Target, from the Burkholderiales bifunctional uridylyltransferase/uridylyl-removing enzyme: MVKCRLATIGEGLQVTVYLKDQPDLFARICSYFDQKNFSILDAKIHTTRHGYALDTFLVTEPNFANNYRDIISLIEHELTHLLSSAEPLPEPKRGRLSRLSRTFPITPTVDLRADERGQYYLLTVSANDRNGLLYAIASVLATYRISLHTAKIMTLGERVEDVFLVDGPTLNNARSQIQLETDLLDALRV

Starting binder, a 66-residue minibinder: ALREILRIISEAKKKLQKNLRKTIKLLKKTKNKDERKDILDDFFIDQLQFIYDAKDEIEEVIRRAQ

Computed backbone of the complex, before any changes:
């Protein structure tokens, strides 16, 4: 089930996906919005105890207000079809920084820390915003078979501040953690 | 911490009840099978979102208390 509606608060569309969980689901959804040149402003990602994903995205696009009903219908149909197929994920695009971000770049950071109970890891990413950044991050996480439990994705002007609650066997190995952090930093480059 | 968790639960309960009342009202006005299915799908998604939003807020309160 894919439901797309005008957001209750703020500008944009709320896109909700509720279906049996599948490999690379988050990356597939990010790929779709990247291909459509939508900016993901917020995402909430859950897996239920019976193995269903409940993923909610707040997305926007510069001209969506002109014909949002057609855009709603298009997203519901295309994303439903994409998530029913086994098509390969495209390569992440190397988006361009805005002129302001190129003038005032921030140094990207990746921080991976176990929570106090040692059950999950908190992955914090800070970088200049660019088109396709979230999909690039999602692609790296999928490559390492990282399980997402919650994600808070925040865009603050020219900066992205993302927090992911994750786990997975890869995270139990320090060498694999270092490789993951390295690949994430590489993905954050323009 | 407990007081804030109880407040979060109370607010979620209000949202769930309001959405149920709204949905019943819409279904009483709507005869078309496809439109009724859309109303029920929206209700189902909204109820899940209210529950999981509250769950997120509670987990954050617990995390801050540690």
């Amino acid at each position: 089930m894919v439901k797309c509606r005008l957001a209750t608060i703020g500008e944009g569309l709320q896109v909700t996906v509720y279906l049996k969980d599948q490999p690379d689901l988050f990356a597939r959804i990010c790929s779709y919005f990247d291909q459509k040149n939508f900016s993901i402003l917020d995402a909430k990602i859950h897996t239920t105890r019976h193995g269903y994903a409940l993923d909610t995205f707040l997305v926007t696009e510069p001209n969506f207000a002109n014909n949002y009903r057609d855009i709603i219908s298009l997203i519901e149909h295309e994303l439903t079809h994409l998530l029913s197929s086994a098509e390969p994920l495209p390569e992440p695009k190397r988006g361009r920084l805005s002129r302001l971000s190129r003038t005032f770049p921030i140094t990207p950071t990746v921080d991976l820390r176990a929570d106090e109970r040692g059950q999950y890891y908190l992955l914090t990413v800070s970088a200049n915003d660019r088109n396709g950044l979230l999909y690039a991050i999602a692609s790296v996480l999928a490559t390492y078979r990282i399980s997402l439990h919650t994600a808070k994705i925040m865009t603050l002007g020219e900066r992205v501040e993302d927090v992911f609650l994750v786990d997975g066997p890869t995270l139990n190995n320090a060498r694999s953690q270092i490789q993951l952090e390295t690949d994430l930093l590489d993905a954050l480059r323009v | 911490a407990l007081r804030e968790i109880l407040r979060i639960i109370s607010e979620a309960k209000k949202k769930l009840q309001k959405n149920l009342r709204k949905t019943i009202k819409l279904l009483k006005k709507t005869k078309n099978k496809d439109e009724r299915k859309d109303i029920l799908d929206d209700f189902f998604i909204d109820q899940l979102q209210f529950i999981y939003d509250a769950k997120d807020e509670i987990e954050e309160v617990i995390r801050r208390a540690q």

The site lies mainly on the target's β-strands, and the binder lays its second helix across them. Binder D38 and D42 form salt bridges with target K3, binder D46 with target R5, and binder D53 with target K44. Between these charges, binder F44, I45, L48 and Y52 cover a surface that includes target T16, Y18, H46 and L54.

All structures and binding effects described here come from prediction, and none from a laboratory test. Each design is compared with the parent sequence, meaning the best one up to that point.

## Design 1: D41→W and Q49→Y

Together, D41→W and Q49→Y are predicted to destabilize the complex. In the parent sequence, binder D41 rests against target M1 and K3, while binder Q49 hydrogen-bonds to target T16 and T56. The variant has no reliable modelled placement, so its new contacts are unknown. Two large rings may be hard to accommodate here, but neither can be blamed individually. Both swaps are dropped.

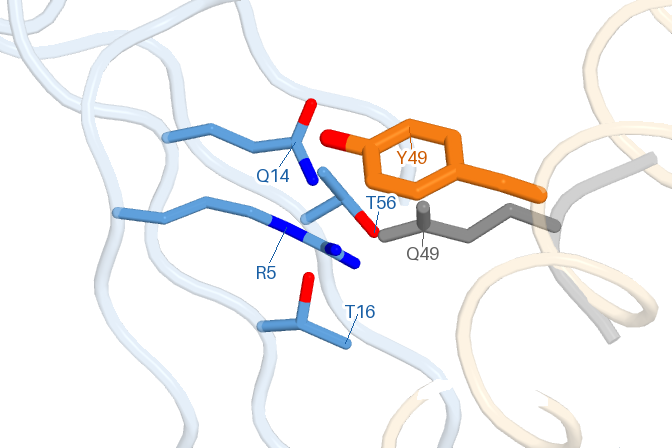
Binder Q49→Y near target R5, Q14, T16 and T56, with the old side chain in gray, the new one in orange and target residues in blue. In every panel, a dashed line is a polar contact in that particular model; the text follows the consensus of the predictions, so the two can differ.

## Design 2: Q49→Y

There is reason to expect that Q49→Y alone makes binding weaker. The glutamine's hydrogen bonds to target T16 and T56 disappear, and the tyrosine only grazes target Q14, K44, L54 and T56. The likely reading is that the rigid ring fits this spot poorly, adding bulk without useful packing. The parent sequence stays.

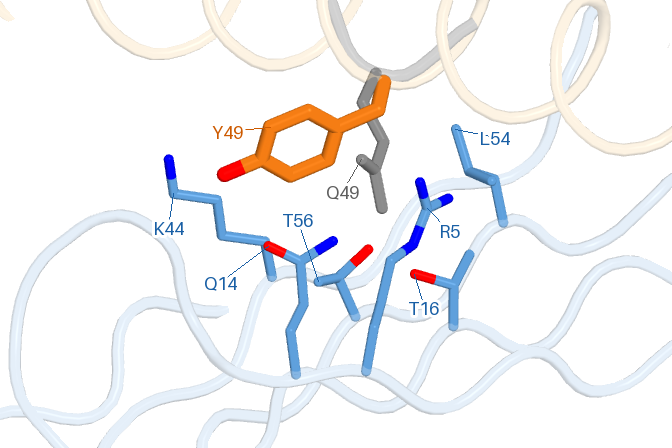
Binder Q49→Y with target R5, Q14, T16, K44, L54 and T56.

## Design 3: L26→E

With L26→E, predicted binding stays about level. Position 26 is on the binder's first helix, and neither leucine nor glutamate makes lasting contact with the target. That probably explains why even a change from hydrophobic to charged matters so little. The swap is not kept.

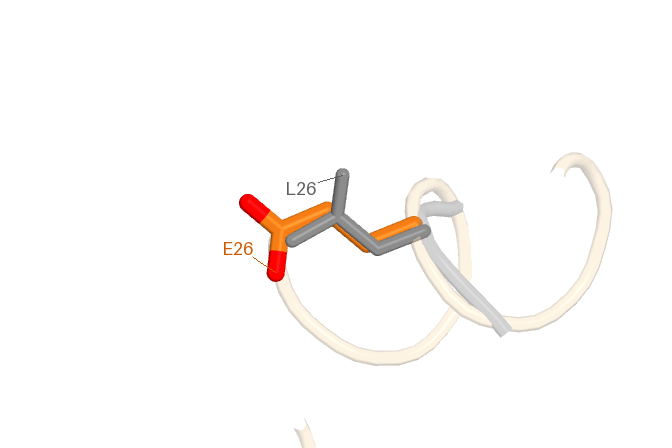
Binder L26→E, with no target residue near enough to draw.

## Design 4: I45→M, Y52→R and E60→F

After I45→M, Y52→R and E60→F, the modelled interface is far less stable. Binder I45 originally lies against target M1 and T16, binder Y52 covers target H46, T48 and L54, and binder E60 just reaches target K152. The variant cannot be placed with confidence. Replacing a packed ring with a flexible, charged arginine is one plausible cause, though the other swaps could contribute. None is carried forward.

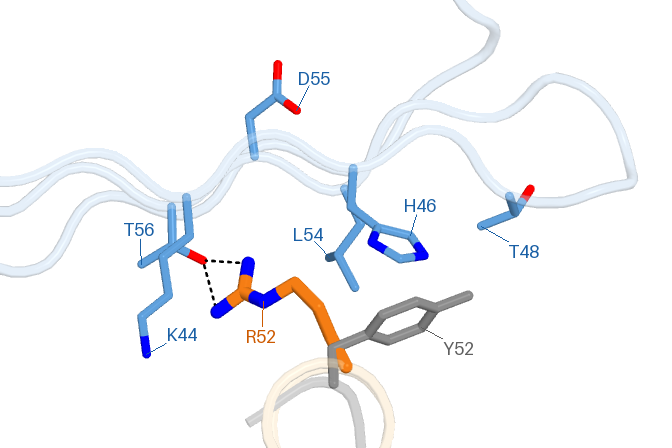
Binder Y52→R with target K44, H46, T48, L54, D55 and T56.

## Design 5: Y52→T and D56→N

The variant with Y52→T and D56→N is predicted to be a poorer binder. Both original residues touch target H46, binder Y52 by packing and binder D56 also through a hydrogen bond. No dependable pose emerges. Threonine is probably too short to cover what the tyrosine does, but its effect cannot be separated from the loss of charge at binder position 56. The parent sequence stays.

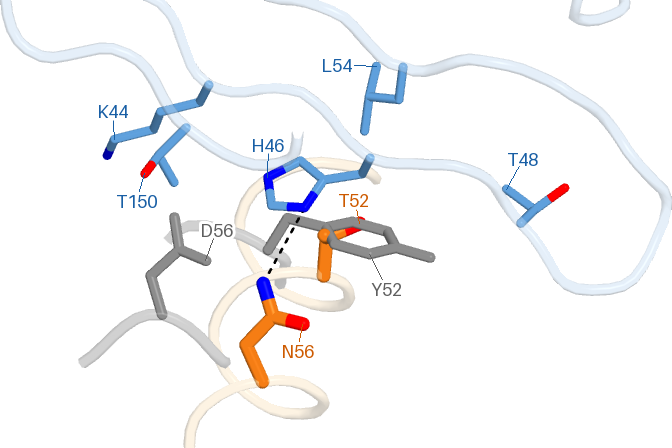
Binder Y52→T and D56→N with target K44, H46, T48, L54 and T150.

## Design 6: D41→S

For D41→S, computed affinity roughly matches the parent sequence. The aspartate's packing against target M1 and K3 gives way to a hydrogen bond from the serine to target K3. One modest contact seems to replace another, suggesting that this position does not need a negative charge. The swap is not kept.

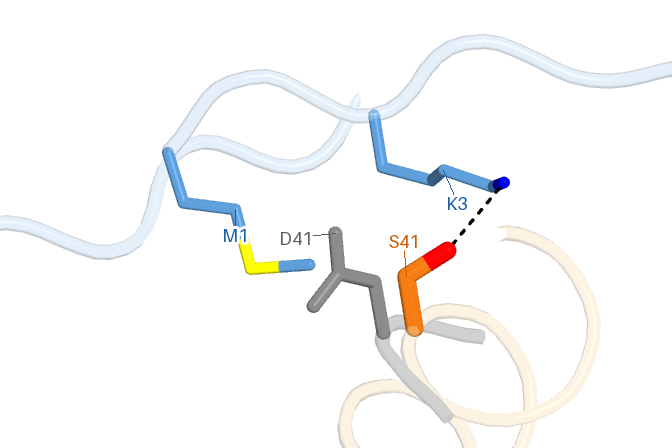
Binder D41→S with target M1 and K3.

## Design 7: D53→Y

D53→Y leaves the predicted complex about as stable as before. The salt bridge to target K44 is lost, and the tyrosine lies against that same lysine instead. Lysine offers a hydrocarbon stem as well as a charged tip, so ring packing may compensate for the missing charge pair. Aspartate remains in the parent sequence.

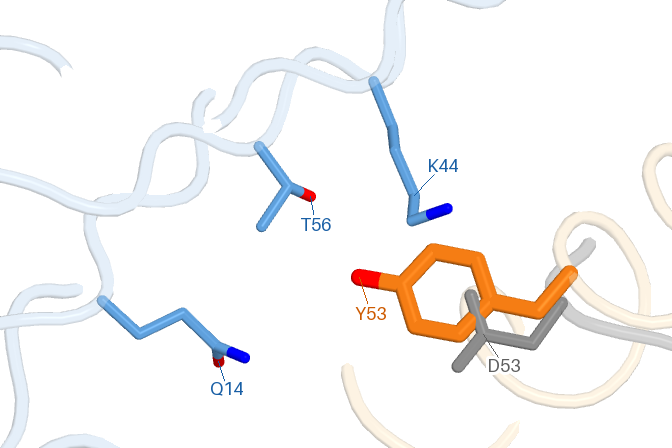
Binder D53→Y with target Q14, K44 and T56.

## Design 8: D42→W, F44→Q and E59→Y

D42→W, F44→Q and E59→Y together are expected to make binding much stronger. Binder position 42 trades its salt bridge with target K3 for broad tryptophan packing across target K3, C4, R5 and Q14. Binder D41 now forms a salt bridge with target K3, preserving charge pairing there.

Binder Q44 only brushes target M1 and Y18, where the phenylalanine sat against Y18, and binder Q49 loses its hydrogen bond to target T16. Binder position 59 has no consistent contact before or after. The indole, well suited to lying along lysine and arginine side chains, is the likeliest source of the gain, although no design isolates it. All three swaps enter the parent sequence.

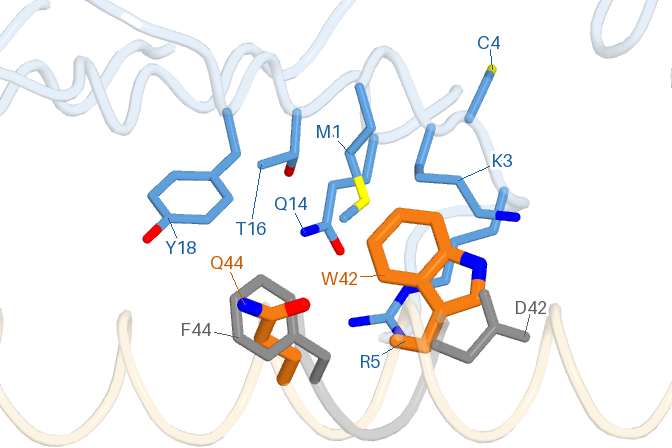
Binder D42→W and F44→Q with target M1, K3, C4, R5, Q14, T16 and Y18.

## Design 9: D56→Y

Given D56→Y, predicted binding rises. The aspartate's hydrogen bond and packing with target H46 are replaced by tyrosine packing on target T150 and K152. Binder D53 takes over hydrogen bonding to target H46 and also rests against target K44, while binder Y59 now meets target L165. The longer aromatic side chain appears to extend the interface onto further strands without leaving the histidine unpaired. This single swap joins the parent sequence.

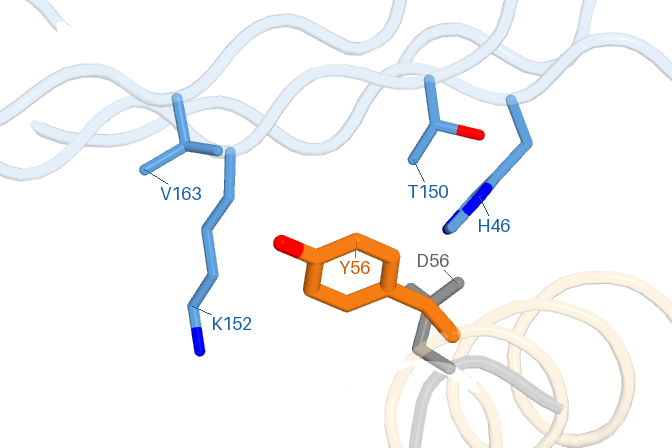
Binder D56→Y with target H46, T150, K152 and V163.

## Design 10: L48→S, D53→A and Q66→F

With L48→S, D53→A and Q66→F, the predicted interface is far less stable. In the parent sequence, binder L48 contacts target Y18, binder D53 engages target K44 and H46, and binder Q66 touches target E116 in a loop. The variant's position on the target is unresolved. Serine offers little hydrophobic surface and alanine cannot supply the aspartate's polar bonds, so several losses may add up. All three swaps are dropped.

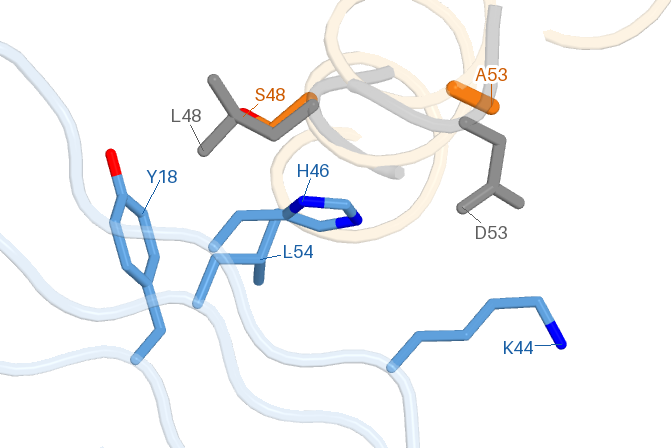
Binder D53→A and L48→S with target Y18, K44, H46 and L54.

## Design 11: D46→Q, L48→W and Q66→H

The variant carrying D46→Q, L48→W and Q66→H is modelled as a much poorer binder. The swaps remove the charge that pairs with target R5, enlarge the side chain against target Y18, and alter the terminal residue beside target E116. With no trustworthy pose, a lost salt bridge and crowding by tryptophan are only possible explanations. The parent sequence stays.

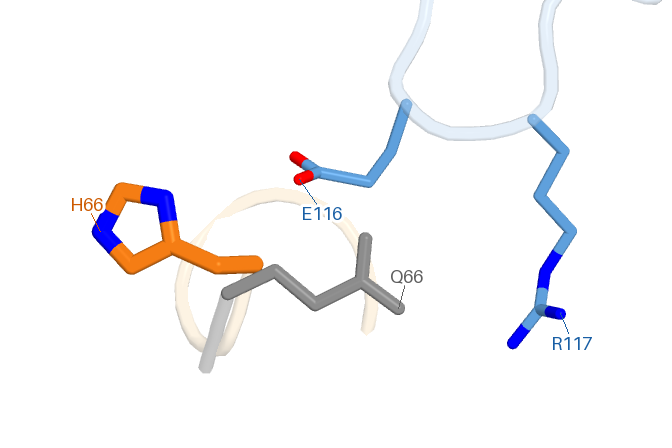
Binder Q66→H near target E116 and R117, with the variant laid onto the earlier design's pose.

## Design 12: D41→Y, Q44→E and Y52→F

For D41→Y, Q44→E and Y52→F, computed affinity falls far below the parent sequence. Binder Y41 still lies against target M1 and K3 but cannot form the salt bridge. Binder E44 loses the glutamine's faint contacts, and binder F52 keeps target H46 and L54 but loses T48.

Binder I45 also comes away from target M1 and K3, and binder D53 loses its hydrogen bond to target H46. New packing of binder W42 on target T16 and binder L48 on target L54 apparently cannot compensate. The spread of changes suggests a shifted helix, with no single swap clearly responsible. None is kept.

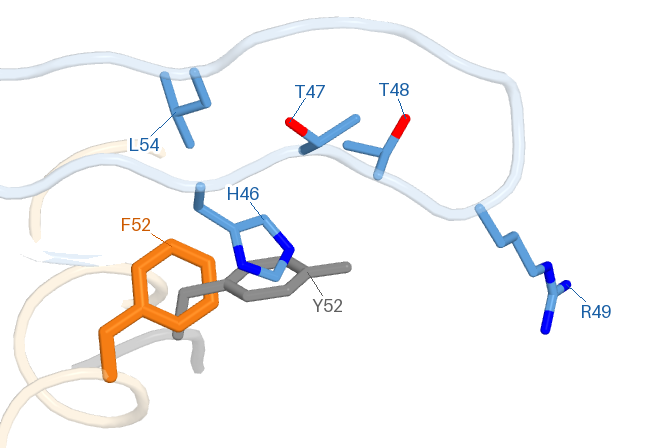
Binder Y52→F with target H46, T47, T48, R49 and L54.

## Design 13: D38→W, Y56→V and Q66→R

D38→W, Y56→V and Q66→R are predicted to destabilize the complex greatly. Binder W38 hardly reaches target K3, where the aspartate made a salt bridge. Binder V56 gives up target T150 and K152 for a glancing contact with H46, and binder D53 loses its hydrogen bond to that histidine. Binder R66 adds a salt bridge to target E116, but a pairing at the chain's end seems insufficient to offset the losses along the helix. The swaps are dropped.

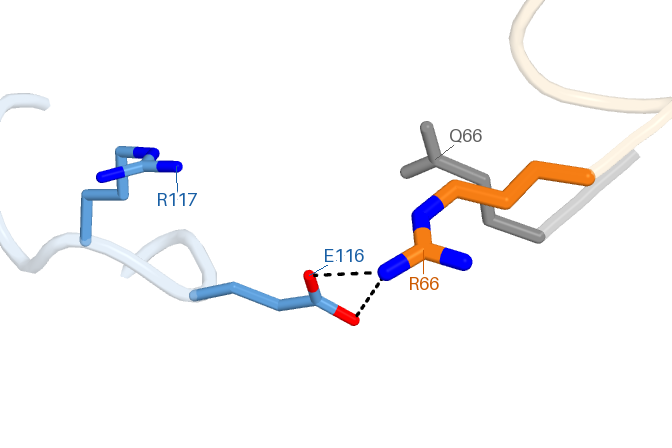
Binder Q66→R with target E116 and R117.

## Design 14: D46→S and D53→E

D46→S with D53→E can be expected to weaken binding. Binder S46 makes only marginal contact with target R5, losing the salt bridge. Binder E53 keeps the packing and salt bridge with target K44 but not the hydrogen bond to target H46, perhaps because its extra length misplaces the carboxylate. Binder Q49 regains its hydrogen bond to target T16. Either swap could account for the decline, and neither is kept.

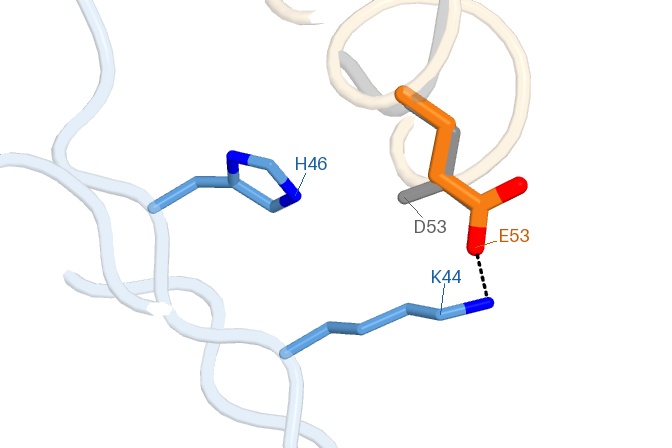
Binder D53→E with target K44 and H46.

## Design 15: I45→L and Q49→A

With I45→L and Q49→A, predicted binding rises. Binder L45 retains the isoleucine's contacts with target M1, K3 and T16 and adds target Y18. Binder A49 gives up the hydrogen bond to target T56 and only skims target L54. Binder W42 extends onto target T16, while binder D53 no longer packs against target K44.

Leucine's branching may suit this surface better, and alanine may let the helix settle closer, though the two effects are not separated. The result suggests that the trouble with tyrosine at binder position 49 lies more in its bulk than in the lost hydrogen bonds. Both swaps are kept.

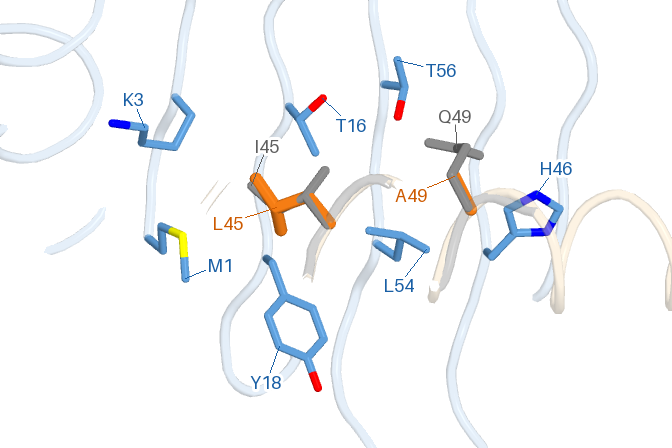
Binder I45→L and Q49→A with target M1, K3, T16, Y18, H46, L54 and T56.

## The resulting binder

Design 15 is the best overall: ALREILRIISEAKKKLQKNLRKTIKLLKKTKNKDERKDILDWFQLDQLAFIYDAKYEIYEVIRRAQ

It carries D42→W, F44→Q, I45→L, Q49→A, D56→Y and E59→Y. Its modelled interface is confident, and its predicted binding is far stronger than that of the starting binder.

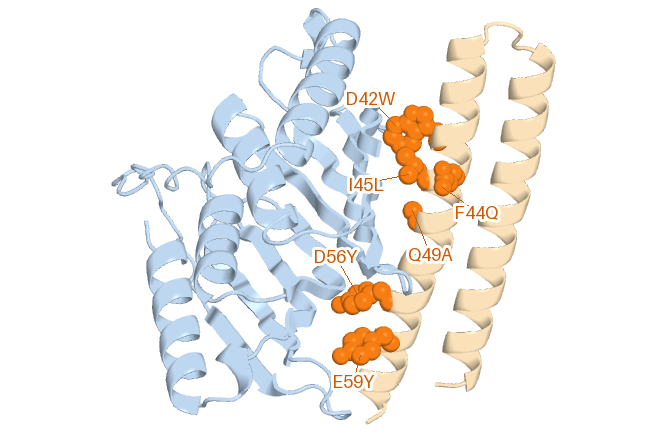
The whole final complex, with the target in pale blue, the binder in pale orange and side chains that differ from the start as orange spheres.

## What the target wants

The predictions favor a helix with aromatic and aliphatic side chains spread across the target's strands. Binder W42 covers target K3, C4, R5, Q14 and T16, binder L45 spans target M1 to Y18, and binder L48 also meets target Y18. Binder Y52 lies on target H46 and T48 and hydrogen-bonds to the backbone of target R49, which phenylalanine could not do. Binder Y56, the one gain isolated by a single swap, covers target T150 and K152. Farther along, binder Y59 meets target D115 and L165, binder R63 meets target L122, and binder Q66 meets target E116.

They also favor aspartates at binder positions 38, 46 and 53, facing target K3, R5 and K44 respectively, with the last also bonding to target H46. Serine at binder position 41 and tyrosine at 53 are each tolerated in the starting background.

The computed results argue against a bulky ring at binder position 49, where alanine serves. They also discourage replacing binder L48 or Y52, shrinking Y56, or removing the charge at 38 or 46, although those warnings all come from combined swaps.